The target is an ATP-dependent DNA ligase from an unclassified Mesorhizobium, or possibly one domain of it. The site is a patch of strands with neighboring loops and a bit of helix, where hydrophobic side chains lie among lysines and arginines.

Here is the target: MDIIGVLREAGKPPMVLMADKGRYMGGAFVTFKADKRQALWDRVQGKVGAPPPKGMAKQKAEWLKPGLVGRVKFLKGEETLRHASLKDFREK

And here is the starting design, a helical minibinder of 91 residues: MTKEERFSRVVSLIRAGGDEDITEAIELLWPFMEKNGDDFAEIFIEEMVEFLRSVGEEEKAERVKRLGKEGLKDEDFILIEIMELLIRVLQ

Predicted structure:
Amino acid sequence: MDIIGVLREAGKPPMVLMADKGRYMGGAFVTFKADKRQALWDRVQGKVGAPPPKGMAKQKAEWLKPGLVGRVKFLKGEETLRHASLKDFREK
Amino acid sequence: MTKEERFSRVVSLIRAGGDEDITEAIELLWPFMEKNGDDFAEIFIEEMVEFLRSVGEEEKAERVKRLGKEGLKDEDFILIEIMELLIRVLQ
């Protein structure tokens, strides 16, 4: 899945916004330990500045240029991103 | 919020089990995980066992203790693994 945005609020777990084949799928929590989170943020920093995807202008997020992908882990066998967490990430 | 109030709220949210309840439980645990770093899982399990015993939930406390020993191994997913453990025990 493509990582198309990041949502960070103080005191809450960070989230990445995920899309598959151009379709928004939902958010995933970033629950990594601090050093792995920082590695993710370093990759994100270079990609911030994309415009909001069509239909998502009202969603608060830092929107990312293409090229960052990740897999998600679903909570309790759920098939949607309601309580997903980011499993890993890499650049295409 | 006190530790006891936080744990009581987390237990209530897990038992309710709605989509927003589970999200709120995750959010309540996040600062605790950040504060405790590498020790989060060990400290959380010990304290949740103590909390459950304090409210008379001895059988559930023993299940949390046992499952906490067996199942919490992936540092990258420790918060989600804890959530799955609590759902398994409390629901």

Binder helix 2 runs past target H83, F29, P13 and R37, while helix 5 and the loop before it meet target T31, K73, L75 and K87. Every structure and binding change here is computed, with nothing measured at the bench. Each trial makes replacements in the best binder so far, which we call the template.

How do T23H, I26Y and E84W together change binding? They erode predicted binding. In the template, T23 on helix 2 hydrogen-bonds to target H83, and I26 rests on target F29. On helix 5, E84 lies against target L75 and bonds to the backbone of target K76. Larger rings may crowd these spots, but the variant has no reliable placement to inspect.

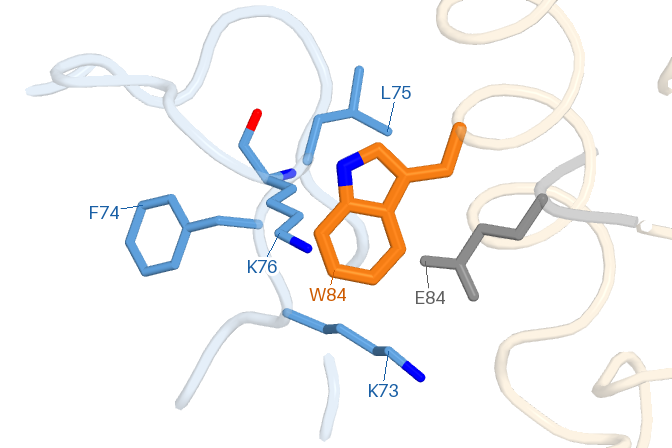
E84W beside target K73, F74, L75 and K76, with the old side chain gray, the new one orange and target residues blue. Each close-up shows one of several predicted models, with close polar atoms joined by dashes; the discussion ignores those that don't recur across predictions.

What happens with W30Q, P31Q, I80N and I87Q? Predicted binding falls sharply. On helix 2, W30 spreads over target K12, P13, P14 and R37, with P31 at the fringe. On helix 5, I80 meets target S85 and I87 meets target L75. No dependable complex emerges, plausibly because polar amides cannot replace so much hydrophobic surface.

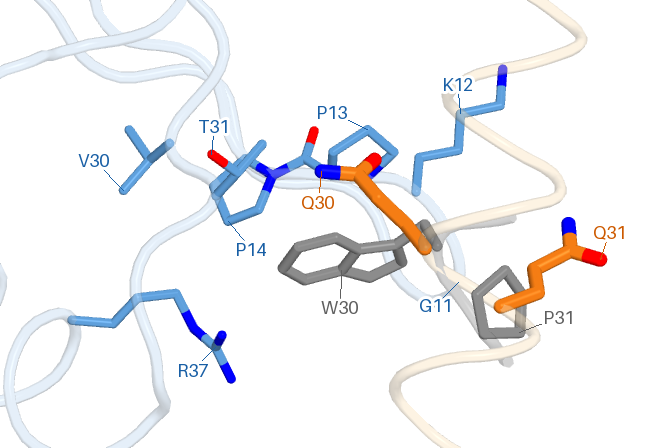
W30Q and P31Q laid onto the template's pose, near target G11, K12, P13, P14 and R37.

True or false: E27P, E81N, M83W and E84Q change binding very little? False; modelled binding deteriorates badly, and the docking becomes uncertain. Binder E27 originally leans on target K12 and P13, while the other positions face target K73 and L75. Proline may distort helix 2, and helix 5 loses negative charge near lysines, but we cannot separate these effects.

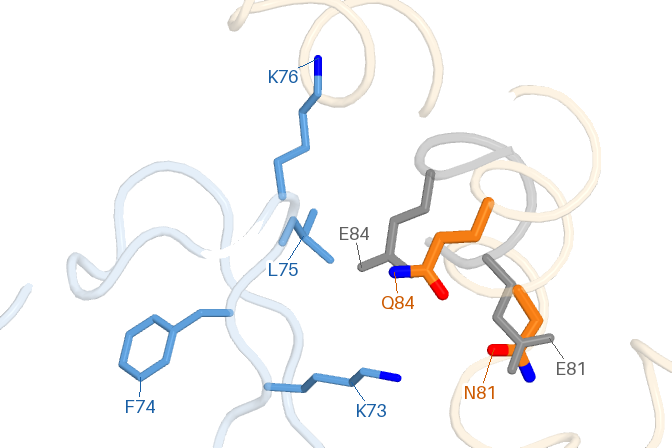
E84Q and E81N near target K73, F74, L75 and K76.

How would you rate R15K, N36Y and G71A? Neutral, by prediction, so the template stays. These positions, in helices 1, 2 and 4, make no lasting target contact before or after. Shifts elsewhere may cancel: binder I26 gains contact with target H83, for example, while binder E34 loses its salt bridge to target R37.

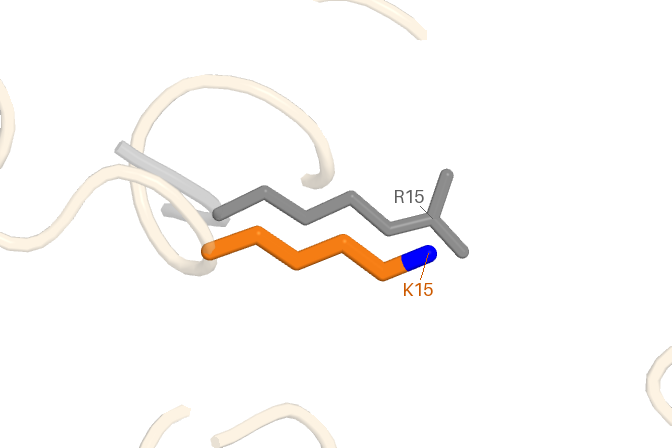
R15K, with no target residue close enough to draw.

What do I22S, D76W and E84W do to binding? They weaken it in the prediction, leaving no trustworthy arrangement. Serine shortens I22, which touches target H83 from helix 2. In the loop before helix 5, tryptophan removes the charge that pairs D76 with target K36. Trading both D76 and E84 for bulky rings probably suits this lysine-rich surface poorly.

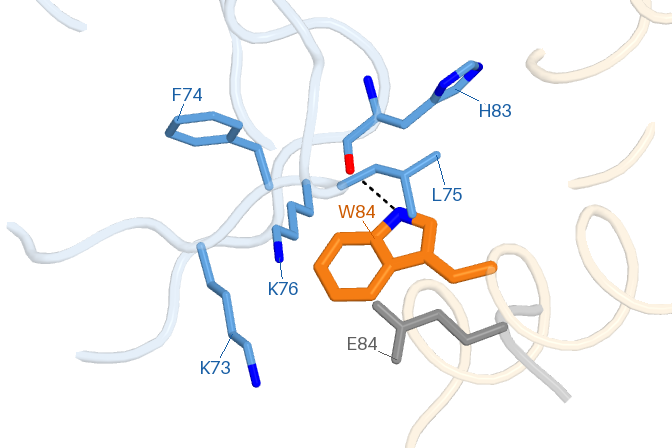
E84W with target K73, F74, L75, K76 and H83.

Where does binding go with D19L, I22L, D38Q and D76W? It is predicted to go down. In the template, D19 on helix 2 lies against target R82 and H83, and loop residue D38 grazes target K33. The new contacts are unresolved, but removing three aspartates may reduce attraction to the positively charged site.

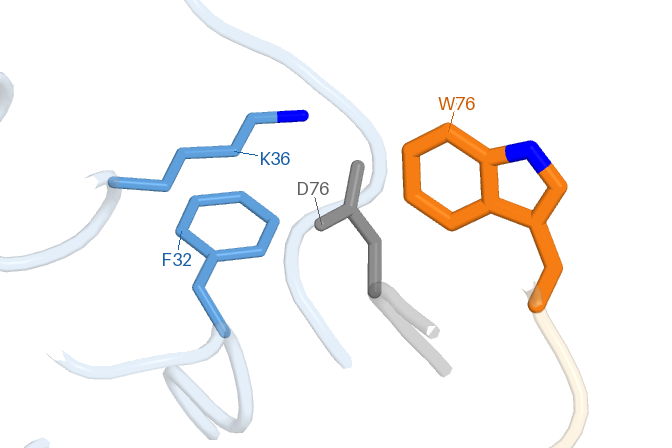
D76W laid onto the template's pose, beside target F32 and K36.

Is it true that I22Q, E27M and E84Q make little difference? No; computed binding deteriorates. The original residues touch target H83, the K12 and P13 loop, and L75, respectively, and the variant finds no convincing position. Glutamine keeps roughly the shape of E84, so lost charge is a candidate, though either companion replacement could be responsible.

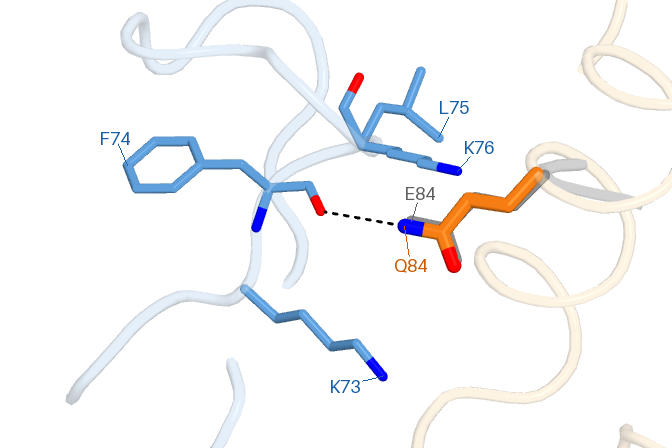
E84Q beside target K73, F74, L75 and K76.

Would you call I22L with M33Q beneficial, harmful or neutral? Neutral is the prediction, and neither is kept. Leucine preserves the contact of position 22 with target H83. Farther along helix 2, M33 only brushes target T31 and F32, whereas glutamine hydrogen-bonds to the T31 backbone. A new hydrogen bond need not improve a design.

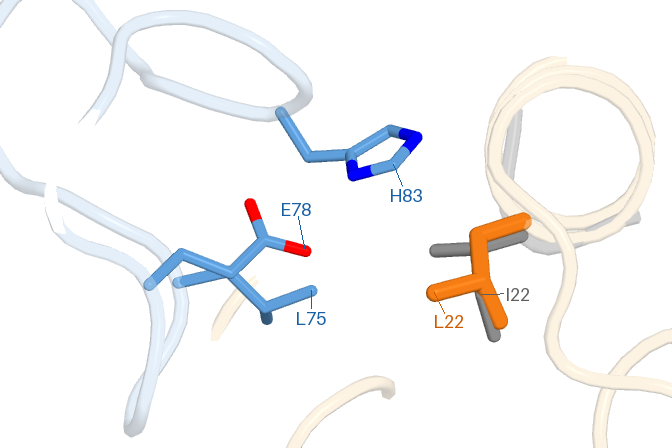
I22L near target L75, E78 and H83.

How do D38Y and F77D affect binding? They leave modelled binding about as it is, and the template stands. Y38 now rests against target K33. Loop residue F77 gives up packing against target K73, L86 and K87, while aspartate forms a salt bridge with K73 and a hydrogen bond with target S85. The gains seem to offset the losses.

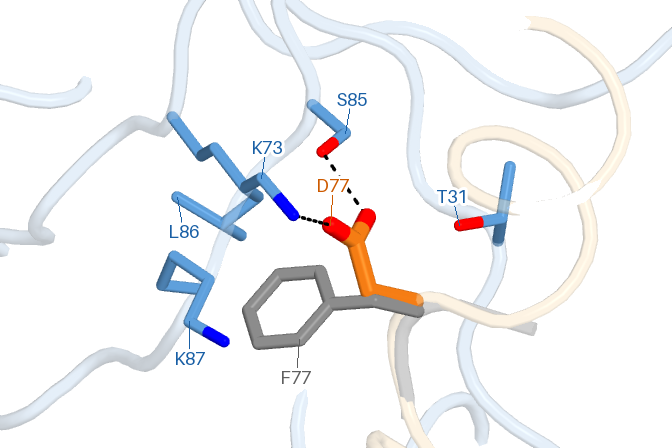
F77D among target T31, K73, S85, L86 and K87.

What becomes of binding with D19H, I22S, I87W and Q91W? It is expected to drop, and the binder cannot be placed with assurance. Binder D19 and I22 originally meet target H83, I87 meets target L75, and terminal Q91 has no regular partner. Disturbing both patches at once may be the cost.

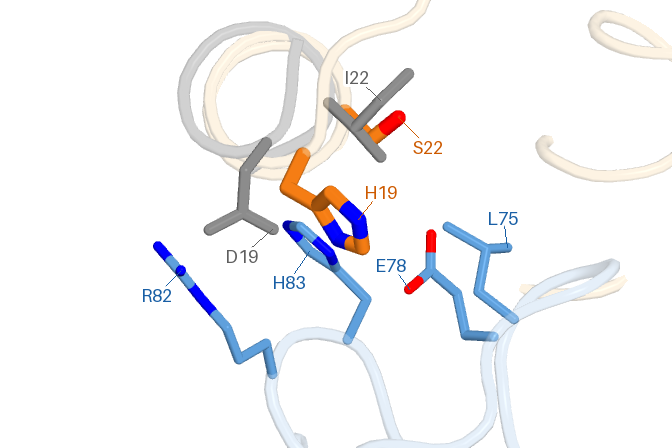
D19H and I22S near target L75, E78, R82 and H83.

True or false: P31H with E84W hardly alters binding? False; predicted binding worsens, with no clear bound geometry. Binder P31 only skims target G11, whereas E84 engages target L75 and K76. Suspicion therefore falls on the tryptophan, although histidine could also disturb helix 2.

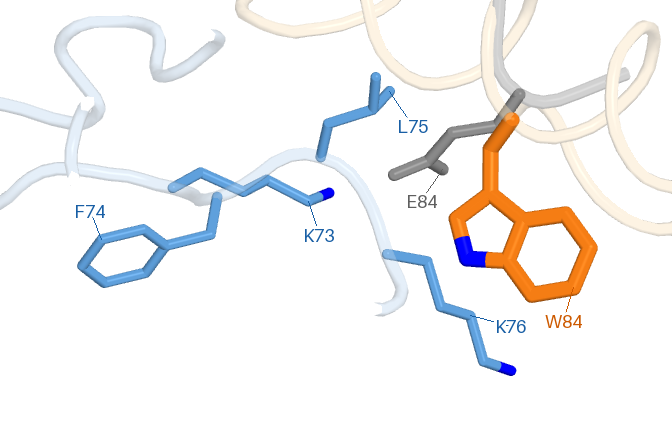
E84W next to target K73, F74, L75 and K76.

What is your verdict on I22Q, T23E and E84W? Harmful, according to the calculation. Binder I22 and T23 both contact target H83 in the template, and where their successors sit is unclear. E84W again accompanies a loss, but it is never tested alone.

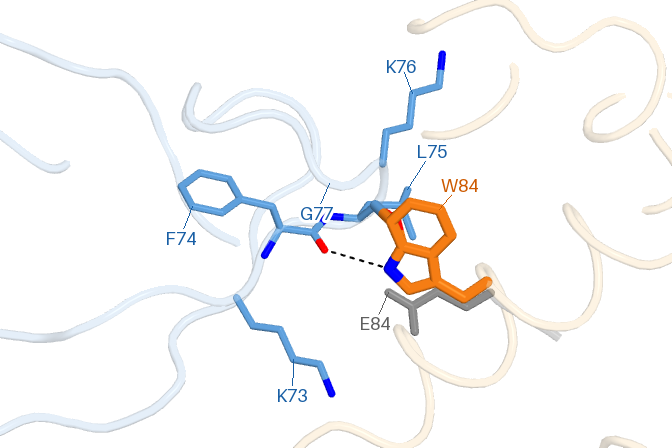
E84W alongside target K73, F74, L75, K76 and G77.

Can you say how W30V and E84D change binding? They erode it in the model, and no firm docking remains. Valine offers far less surface than tryptophan to target P13 and P14. Aspartate keeps the charge of E84 but may fall short of target L75 and K76, so size and reach may matter too.

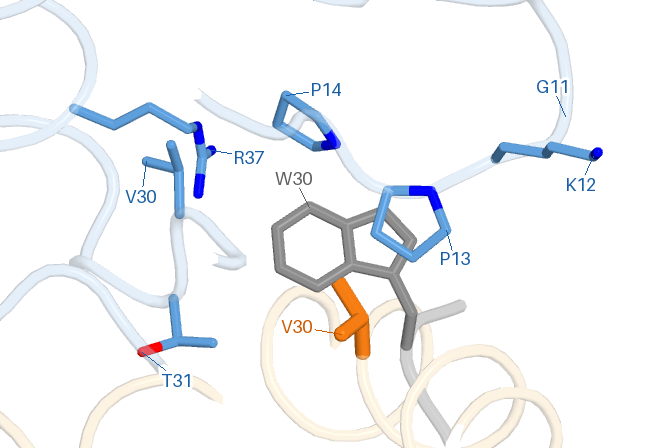
W30V near target K12, P13, P14, T31 and R37.

What happens to binding with E27Y and I78E? It is predicted to go up, and this variant becomes the template. Where E27 touches target K12 and P13, tyrosine lies against P13 and F29, good partners for an aromatic ring. Loop residue I78 scarcely reaches target K33, but glutamate contacts target F32 and forms a salt bridge with target K87. Either replacement, or both, could explain the gain.

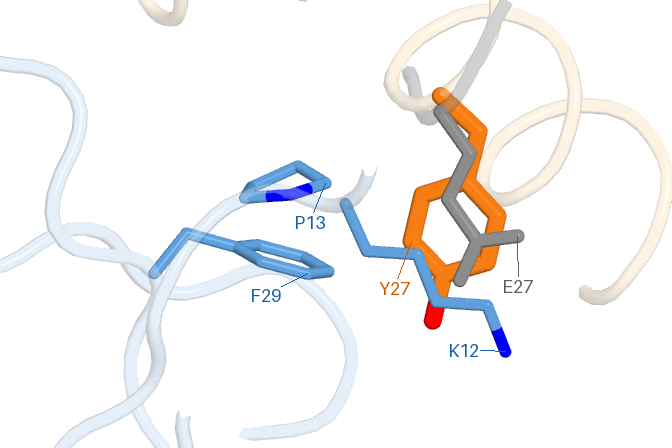
E27Y with target K12, P13 and F29.

True or false: M48L and E81D leave binding much the same? False; computed binding improves, and both are carried forward. Position 48, in helix 3, stays out of steady contact. Position 81, on helix 5, pairs with target K73 and K87 before and after, so these contacts do not explain the result. A subtle repositioning may help, since binder W30 gains a hydrogen bond to the backbone of target K12.

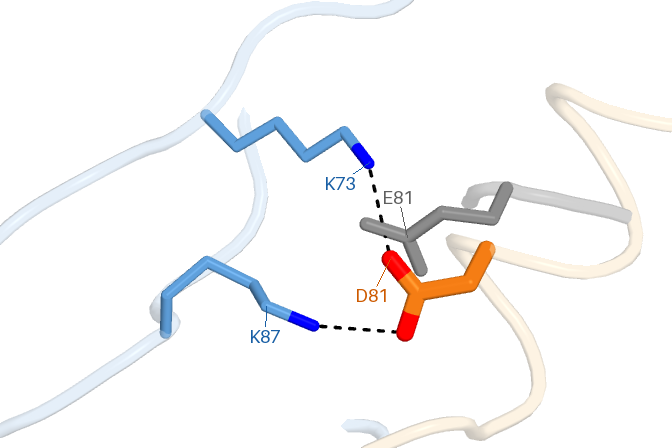
E81D beside target K73 and K87.

How do you rate R6F, I22Y and M33Q? Beneficial, by prediction, and all join the template. Tyrosine extends the reach of position 22 from target H83 to L75 as well. Q33 exchanges packing against target T31 and F32 for a hydrogen bond to the T31 backbone, while position 6, in helix 1, has no stable partner. The earlier neutral pairing of M33Q with I22L makes tyrosine a tempting explanation, but that trial uses a different template.

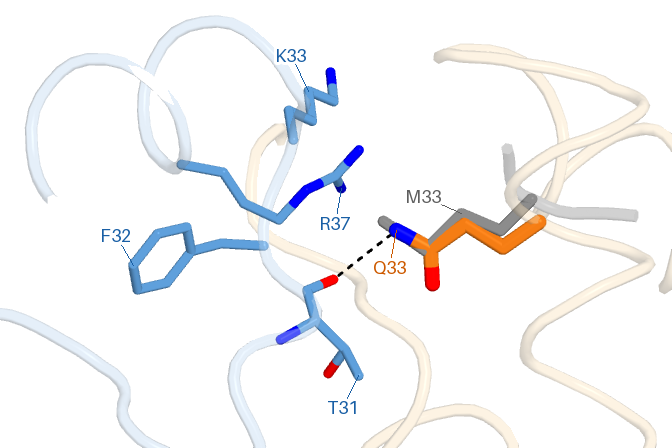
M33Q near target T31, F32, K33 and R37.

How does binding respond to R15K, A16G, I26E and P31S? It gets a predicted boost, and this set is kept too. Like isoleucine, E26 lies against target F29 and H83, but it adds a hydrogen bond to H83 as binder T23 loses its own. Positions 15 and 16, in helix 1, remain off the interface, and S31 gives up proline's faint contact with target G11. Removing that proline might also relax helix 2.

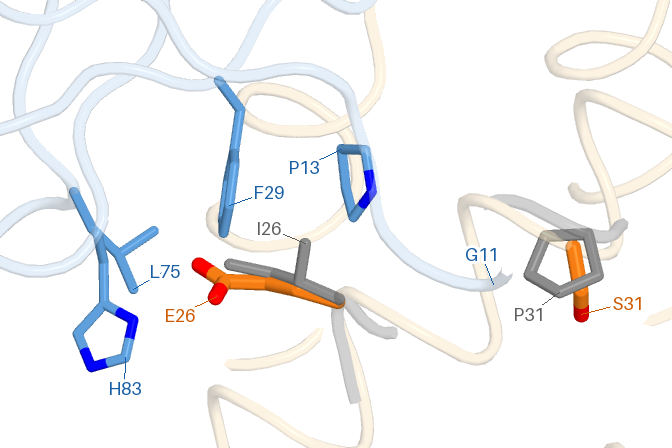
I26E and P31S with target G11, P13, F29, L75 and H83.

What happens with D81Y and M83V? Predicted binding drops steeply, so the template stays. On helix 5, valine still touches target L75, as methionine does. Tyrosine, however, merely rests against target K73, where D81 forms salt bridges with both K73 and K87. Binder E78 loses its bridge to K87 too. Lost charge pairing is the likeliest cause, though the smaller valine may contribute.

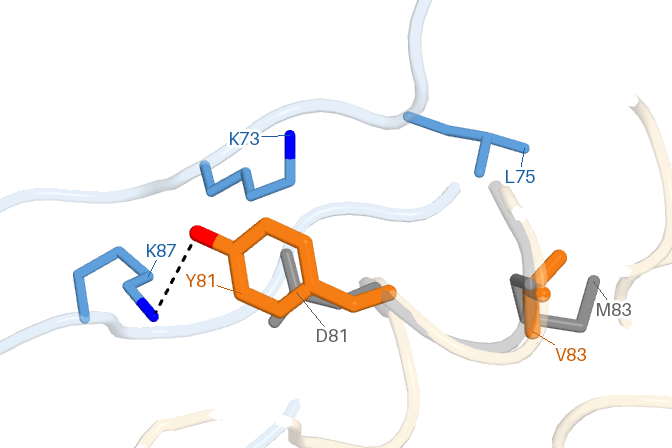
D81Y and M83V beside target K73, L75 and K87.

The best design is therefore the template from trial 17, predicted to bind far better than the start. It carries R6F, R15K, A16G, I22Y, I26E, E27Y, P31S, M33Q, M48L, I78E and E81D.

Its sequence is: MTKEEFFSRVVSLIKGGGDEDYTEAEYLLWSFQEKNGDDFAEIFIEELVEFLRSVGEEEKAERVKRLGKEGLKDEDFELIDIMELLIRVLQ

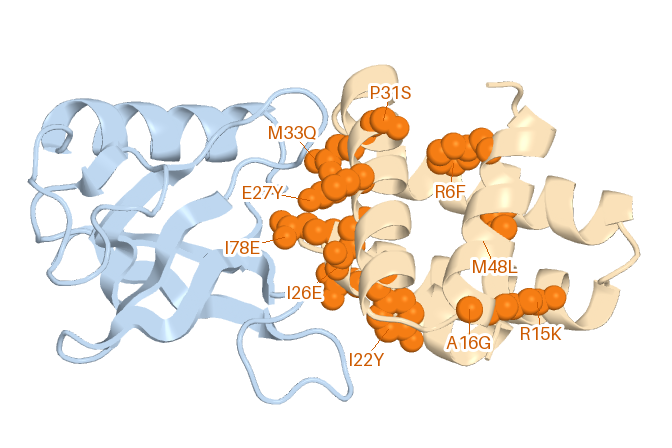
The whole final complex, with the target pale blue, the binder pale orange and side chains that differ from the start as orange spheres.

So what does this target want from a binder? Along helix 2, the predictions favor aromatic side chains: Y22 against target L75 and H83, Y27 against target P13 and F29, and W30 across target K12, P13 and P14. Polar residues complete that face, with D19 pairing with target R82, E26 bonding to target H83, and Q33 bonding to the backbone of target T31 and F32.

On helix 5 and its preceding loop, they favor acids at 78, 81 and 84, facing target K73 and K87. Beside these belong hydrophobic residues, L79 on target T31 and I80, M83 and I87 around target L75.

They disfavor combinations that shrink W30, make the hydrophobic contacts broadly polar, or trade the acids at 76, 81 or 84 for bulky rings. Since every trial changes several residues, these preferences are firmer for the combinations than for any single replacement.